Student: The target is a bacterial alpha/beta fold hydrolase, possibly just one domain of it: LKGVAVYMYYVYVNDINIAVYDLNPSAKKTVLFIHGWPLGHKIFEYQTNILPKLGYRTVSIDLRGFGKSDATSGGYTYSQLADDIYKVVHAIGLKDFTLVGFSMGGAIVLKYMSLFNGYGVSKLVLAAAAA

The starting minibinder is: RRRVRADDDDDYAELDMEETEDGIVIVINMNYGGKEFEIVIIFDKDMSKKDRRRMLELVLDFLKDFGDDFKDFIEDFLRDAFN

The two are predicted to dock like this:
Amino acid sequence: LKGVAVYMYYVYVNDINIAVYDLNPSAKKTVLFIHGWPLGHKIFEYQTNILPKLGYRTVSIDLRGFGKSDATSGGYTYSQLADDIYKVVHAIGLKDFTLVGFSMGGAIVLKYMSLFNGYGVSKLVLAAAAA
Amino acid sequence: RRRVRADDDDDYAELDMEETEDGIVIVINMNYGGKEFEIVIIFDKDMSKKDRRRMLELVLDFLKDFGDDFKDFIEDFLRDAFN
């Protein structure tokens, strides 16, 4: 993506490094994307395409065990994954953001909402993908 | 297309459900304690009924944190809509 400021960095949480992909970080409106597996792109194309294109800060992470994030031999519960997200949200200071979960990511973000009373979240988007 | 709303003083829950050729879209707009939430749920057309029910159960569990009345309202609508 030419001309888009992309900041990839690590956040140390729960004894592991989580890779964070942070586009347009100076924008005041933030969307946090939680991908499950690399399950494809069957999401609300209209909403998903519009939010990043409207000058929003978009933040995504590699969940533990995926991409450039550290893997562990166990601890892949929804609660642990949600706790990783919560601590990343705190570490990078996200506030008043839209939280988006795709497929397995949907269950993870619901766990986040339940465990942490929706900390920092103003809107929740759950996109269930086909297997 | 189905749309329902429940009010309790200044609090409210509004649910909008539309079935499309690509799947089902549910939008829940809530105001609780002066804070507004929007929840958008998208089910792909090929998603099993079992997986759909599990996701909806997770949503209902979360909604308990905002009061049983709105959770029950949403649960009643979804039970009727998917049966």
């Amino acid at each position: 993506l030419k001309g888009v400021a992309v900041y990839m960095y690590y956040v140390y949480v729960n004894d592991i490094n989580i890779a964070v992909y942070d586009l347009n970080p100076s924008a005041k409106k933030t969307v946090l994307f939680i991908h499950g597996w690399p399950l494809g792109h069957k999401i609300f194309e209209y909403q998903t395409n519009i939010l990043p294109k409207l000058g929003y800060r978009t933040v995504s992470i590699d969940l533990r065990g995926f991409g450039k994030s550290d893997a562990t031999s166990g601890g892949y519960t929804y609660s642990q994954l949600a706790d990783d997200i919560y601590k990343v949200v705190h570490a990078i200071g996200l506030k008043d953001f839209t939280l988006v979960g795709f497929s397995m990511g949907g269950a993870i973000v619901l766990k986040y909402m339940s465990l942490f009373n929706g900390y920092g979240v103003s809107k929740l988007v759950l996109a269930a993908a086909a297997a | 297309r189905r749309r329902v709303r429940a009010d309790d003083d200044d609090d409210y829950a509004e649910l909008d459900m539309e079935e499309t050729e690509d799947g089902i879209v549910i939008v829940i707009n809530m105001n609780y304690g002066g804070k507004e939430f929007e929840i958008v749920i998208i089910f792909d057309k090929d998603m099993s009924k079992k997986d759909r029910r599990r996701m909806l159960e997770l949503v209902l569990d979360f909604l308990k944190d905002f009061g049983d009345d709105f959770k029950d309202f949403i649960e009643d609508f979804l039970r009727d809509a998917f049966n």

Tutor: Every structure and binding outcome we discuss is computed, not measured.

Student: What's the likely effect of I42T in the binder?

Tutor: Likely no real change, so the starting design remains the current lead. In the binder's fourth strand, either residue forms backbone hydrogen bonds with target L126 and A128. Such strand pairing uses main-chain atoms, which probably explains the tolerance.

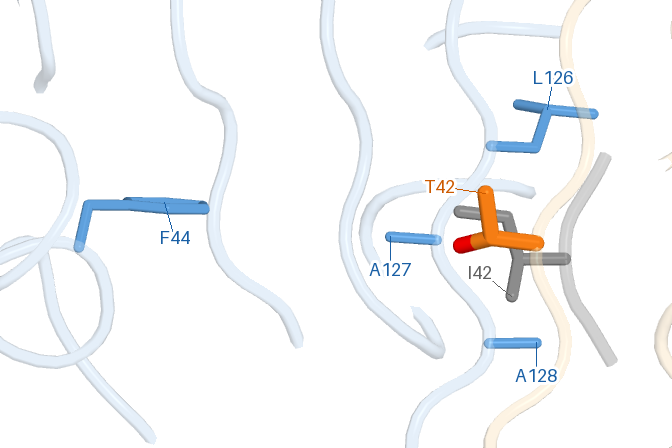
I42T near target L126, A127 and A128, with the old side chain gray, the new one orange and target residues blue. Here and below, any dashes link polar atoms that lie close in one sampled model; the discussion ignores those that don't recur across predictions.

Student: Does the E38F variant outperform the current lead?

Tutor: No, they are predicted to bind alike. This strand position loses its salt bridge to target K123, but the ring still lies against that lysine and the backbone bond to target L124 survives. The charge pair seems dispensable.

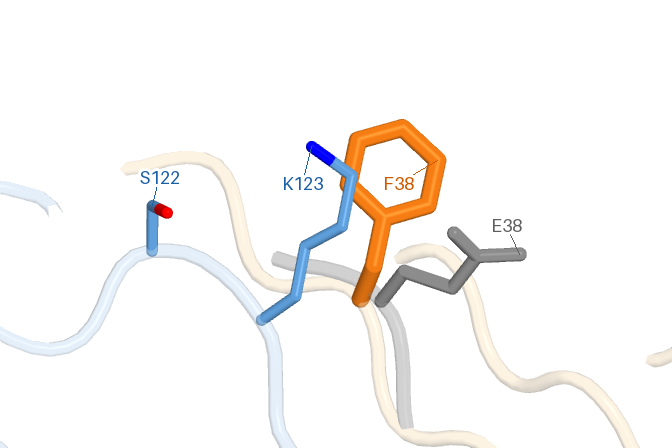
E38F beside target S122 and K123.

Student: Does F62Y retain, exceed or fall short of the current lead's binding?

Tutor: It exceeds it in the predictions and becomes the current lead. On the binder's first helix, phenylalanine rests against target M113 and S114. Tyrosine keeps those contacts and also reaches target L110, so fuller coverage of that helix may explain the gain.

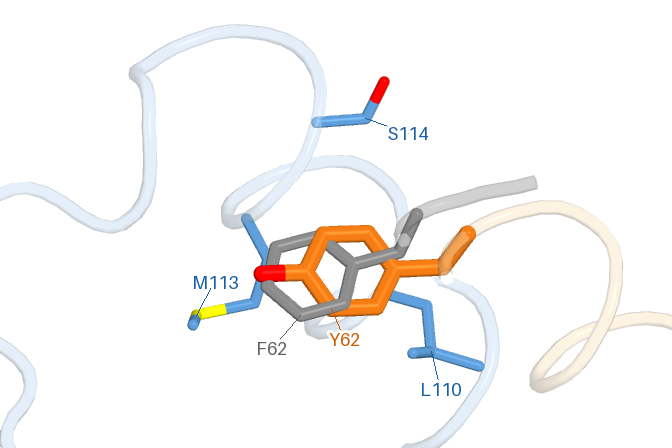
F62Y with target L110, M113 and S114.

Student: What should we expect from K35R?

Tutor: Little change in predicted binding, so K35 stays. This fourth-strand lysine only grazes target N117, while arginine hydrogen-bonds to the backbone of target N117 and V121. Exposed bonds compete with water, which may be why they add so little.

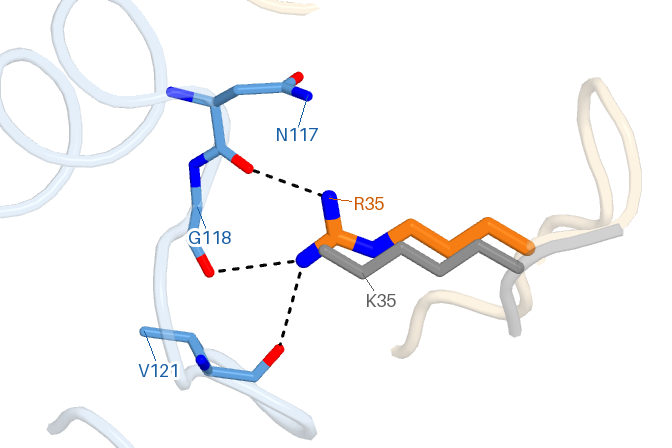
K35R near target N117, G118 and V121.

Student: Does R5H bind better than the current lead?

Tutor: No, they come out alike in the model. Neither residue, on the binder's first strand, makes lasting contact with the target. Elsewhere, binder D65 gains a hydrogen bond to target S114, without apparent benefit.

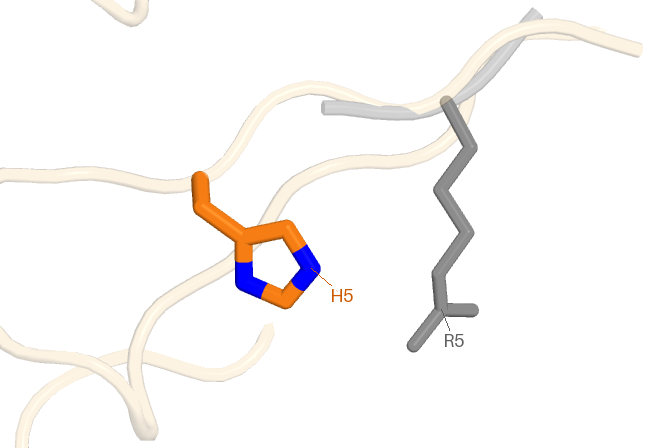
R5H, with the old binder laid onto the new pose and no target residue close enough to draw.

Student: Where does V4Y stand against the current lead?

Tutor: It retains the predicted binding. Both valine and tyrosine at this first-strand position stay clear of the target. Binder F37 picks up a contact with target S122, but the current lead is unchanged.

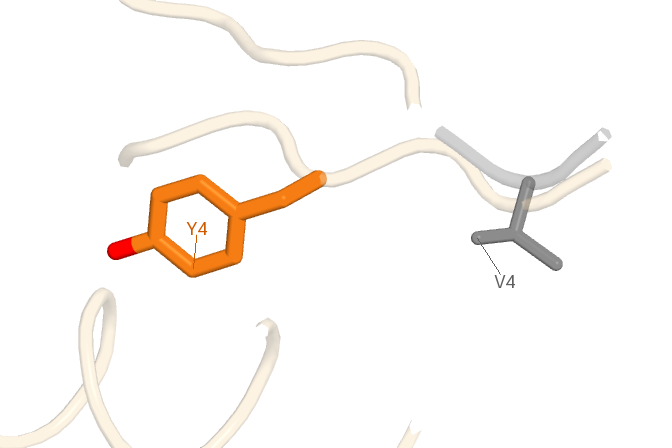
V4Y, with the old binder overlaid on the new pose and no target residue near enough to show.

Student: What's the likely effect of K35Y+I41Y?

Tutor: Likely a large loss in binding. In the current lead's fourth strand, K35 brushes target N117 and I41 sits against target L126. The variant cannot be placed reliably, so its contacts are unknown. A bulky ring at 41 might crowd the interface, but neither mutation can be singled out.

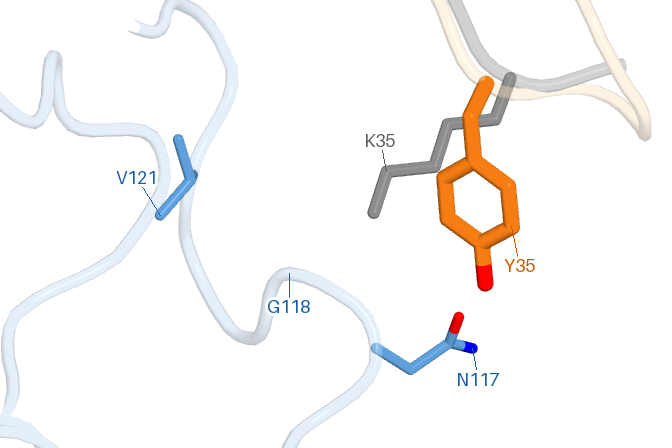
K35Y near target N117, G118 and V121, with the variant laid onto the earlier design's pose.

Student: Does D46E+L58R outperform the current lead?

Tutor: No, their computed binding is similar, and the pair is set aside. Loop residue 46 only skims target A130 with either acid. On the first helix, arginine touches target A107 as leucine does, plausibly through its hydrocarbon stem. Binder M55 loses contact with target L126.

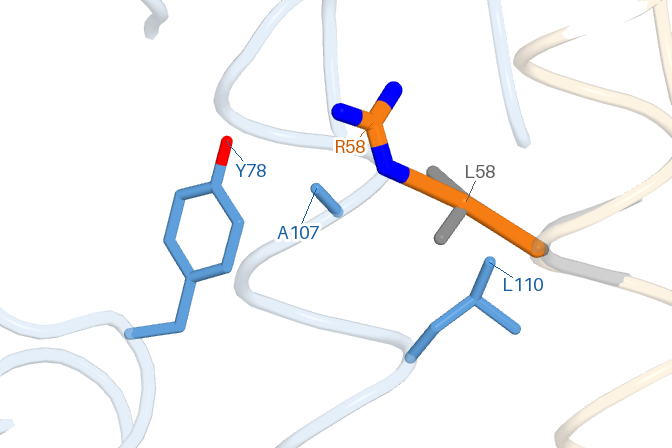
L58R with target Y78, A107 and L110.

Student: Does M47F retain, exceed or fall short of the current lead's binding?

Tutor: It is predicted to fall short, so M47 stays. This loop methionine lies against target A128, and phenylalanine touches target A129 as well. The contacts don't explain the loss, though a rigid ring may fit this spot awkwardly.

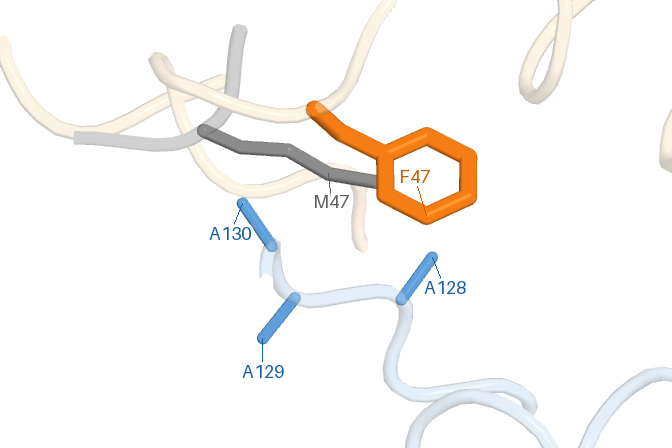
M47F beside target A128, A129 and A130.

Student: What is F43N+Y62M likely to do?

Tutor: Weaken predicted binding sharply. The variant gives up the strand ring that rests on target A128 and the helix ring covering target L110, M113 and S114. No dependable pose emerges. Lost nonpolar packing is a plausible cause, but the mutations' shares can't be separated.

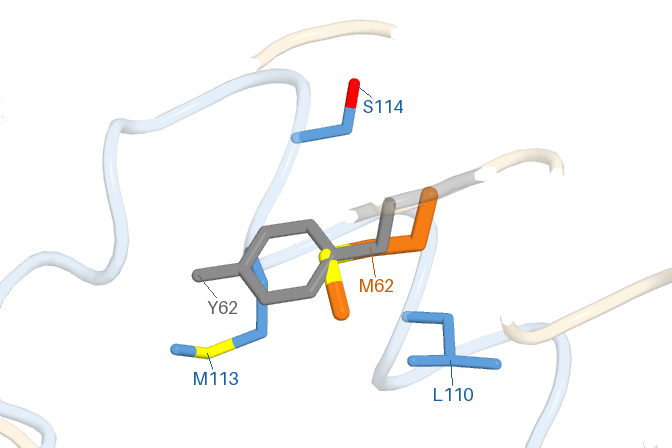
Y62M with target L110, M113 and S114.

Student: Does V40T+R54N beat the current lead?

Tutor: No, they are expected to perform alike, so neither mutation is kept. Threonine, branched like valine, preserves the strand's backbone bonds to target L124 and L126 and its contact with V125. Helix residue 54 loses a faint touch on target M104. Binder F37 gains contacts with target M113 and L124, while binder E38 loses its salt bridge.

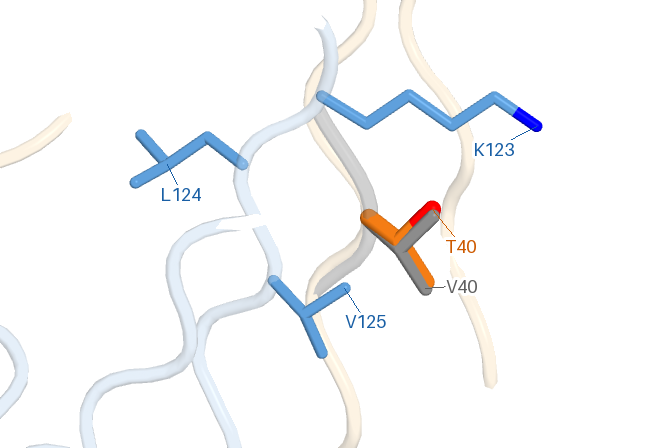
V40T alongside target K123, L124 and V125.

Student: How does M47L+L58R compare with the current lead?

Tutor: It exceeds it in predicted binding, and both mutations join Y62 in the current lead. Leucine extends the loop's contact from target A128 to A129. Arginine keeps target A107 and adds a hydrogen bond to target Y78. Binder F37 also settles against target M113, S122 and L124. L58R brings no gain alongside D46E, and phenylalanine at 47 also reaches A129 yet fares worse, so no single contact earns the credit.

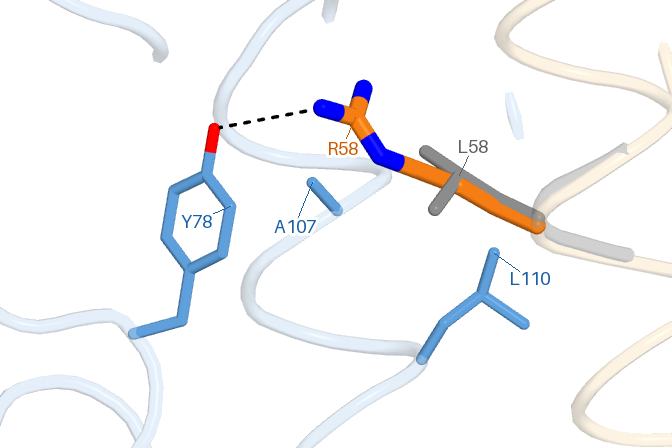
L58R near target Y78, A107 and L110.

Student: What's the likely effect of R58M+V59G?

Tutor: Likely a severe loss in binding, with no trustworthy pose. Methionine cannot reproduce the arginine's bond to target Y78. Binder V59 has only slight contact with target L110 and L126, but glycine removes its side chain and tends to destabilize helices. Either mutation could be responsible.

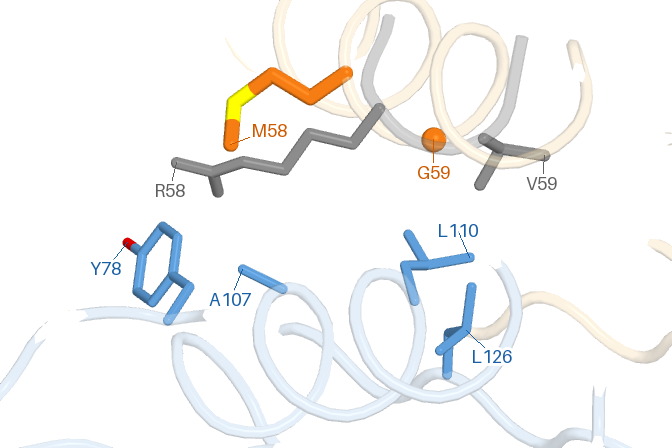
R58M+V59G near target Y78, A107, L110 and L126, with the variant laid onto the earlier design's pose.

Student: Does I39V+M55F outperform the current lead?

Tutor: No, it underperforms badly in the predictions. Strand residue 39 still meets target L124. On the helix, M55 fits against target G106 and L126, whereas phenylalanine leaves G106 and touches L126 and A128. Binder F37 also loses its hold on target M113, S122 and L124. The ring may disturb the fit, though I39V could contribute.

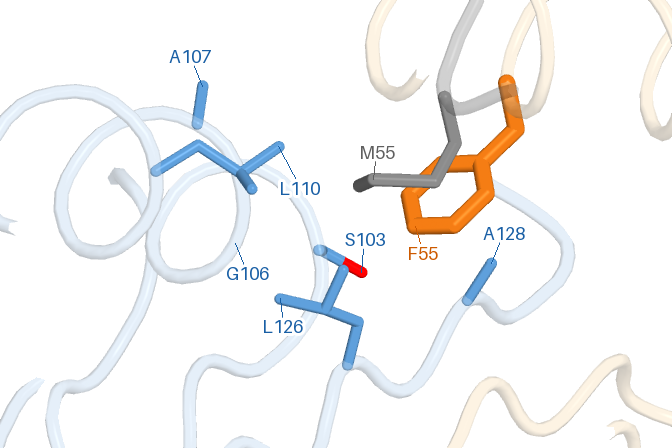
M55F among target S103, G106, A107, L110, L126 and A128.

Student: Does D65T retain, exceed or fall short of the current lead's binding?

Tutor: It retains it in the model, and D65 stays. This helix aspartate just brushes target S114, and threonine has no persistent contact. Binder F37 slips from target L124 at no evident cost.

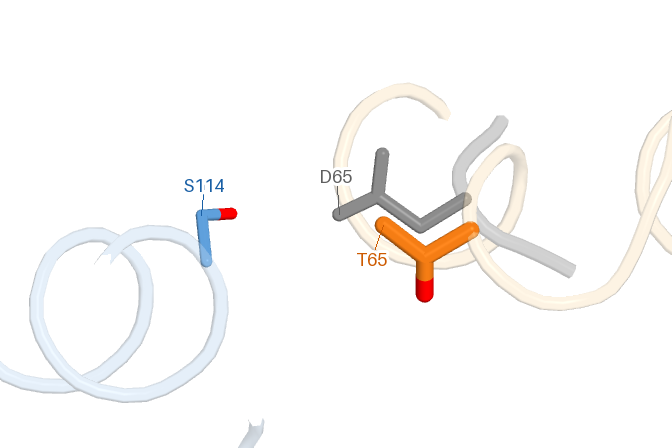
D65T near target S114.

Student: What should we expect from M55L?

Tutor: A large drop in predicted binding, so M55 stays. Leucine gives up methionine's packing against target G106 and L126, and only grazes target L126 and A128. With phenylalanine also missing G106, I infer that a slender, flexible chain best reaches the surface beside this glycine.

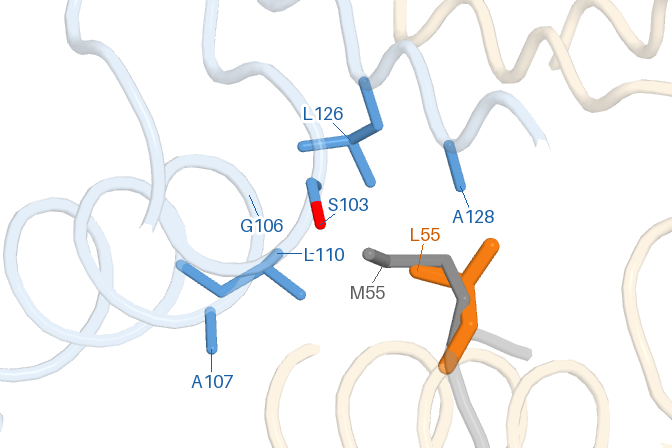
M55L among target S103, G106, A107, L110, L126 and A128.

Student: Does F37L bind better than the current lead?

Tutor: Yes, it is predicted to, and it becomes the current lead. On the fourth strand, phenylalanine touches target M113, V121, S122 and L124, while leucine keeps only M113. However, binder E38 gains a backbone bond to target S122, and binder V59 now rests against target L110. The smaller side chain may let strand and helix seat more closely.

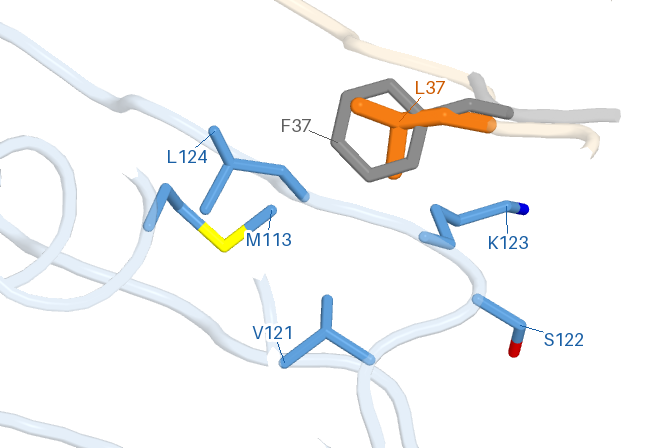
F37L with target M113, V121, S122, K123 and L124.

Student: Where does D44S stand against the current lead?

Tutor: It retains the computed binding, so D44 stays. At the fourth strand's end, both residues make a backbone bond to target A128 and touch A129, suggesting the charge matters little. Binder D46 gains contact with target A130 without a clear benefit.

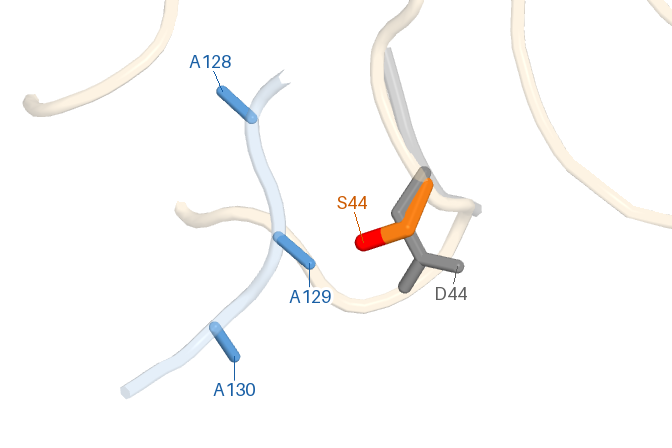
D44S beside target A128, A129 and A130.

Student: Which design is best overall?

Tutor: The one carrying F37L+M47L+L58R+F62Y. It has a confidently modelled interface and is predicted to bind far better than the start: RRRVRADDDDDYAELDMEETEDGIVIVINMNYGGKELEIVIIFDKDLSKKDRRRMLERVLDYLKDFGDDFKDFIEDFLRDAFN

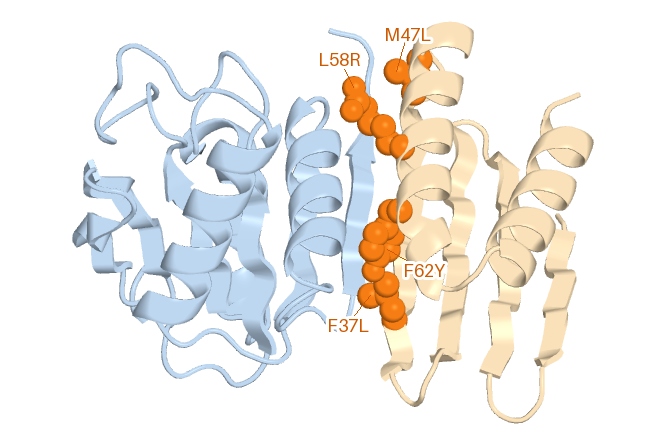
The final complex, with the target pale blue, the binder pale orange and side chains that differ from the start as orange spheres.

Student: What does this target want from a binder?

Tutor: The predictions favor a strand that pairs with target S122 through A128, using the backbone of binder residues 38, 40, 42 and 44. Those positions tolerate the substitutions tried. Around them, the favored design has nonpolar side chains: L37 against target M113, I39 against L124, F43 against A128, and L47 against A128 and A129.

They also favor a helix lying against the target's helix, with slender M55 at target G106, V59 at L110, and aromatic Y62 across L110, M113 and S114. Binder R58 rests on target A107, although its bond to Y78 is not seen in the final model.

The predictions argue against leucine at binder position 55 and phenylalanine at 37 or 47. Tyrosine at 35 or 41, asparagine at 43, phenylalanine at 55, glycine at 59 and methionine at 58 or 62 are suspect, as is valine at 39, though only from paired mutations. Overall, they favor close fit and intact strand pairing over extra bulk or added bonds at the rim.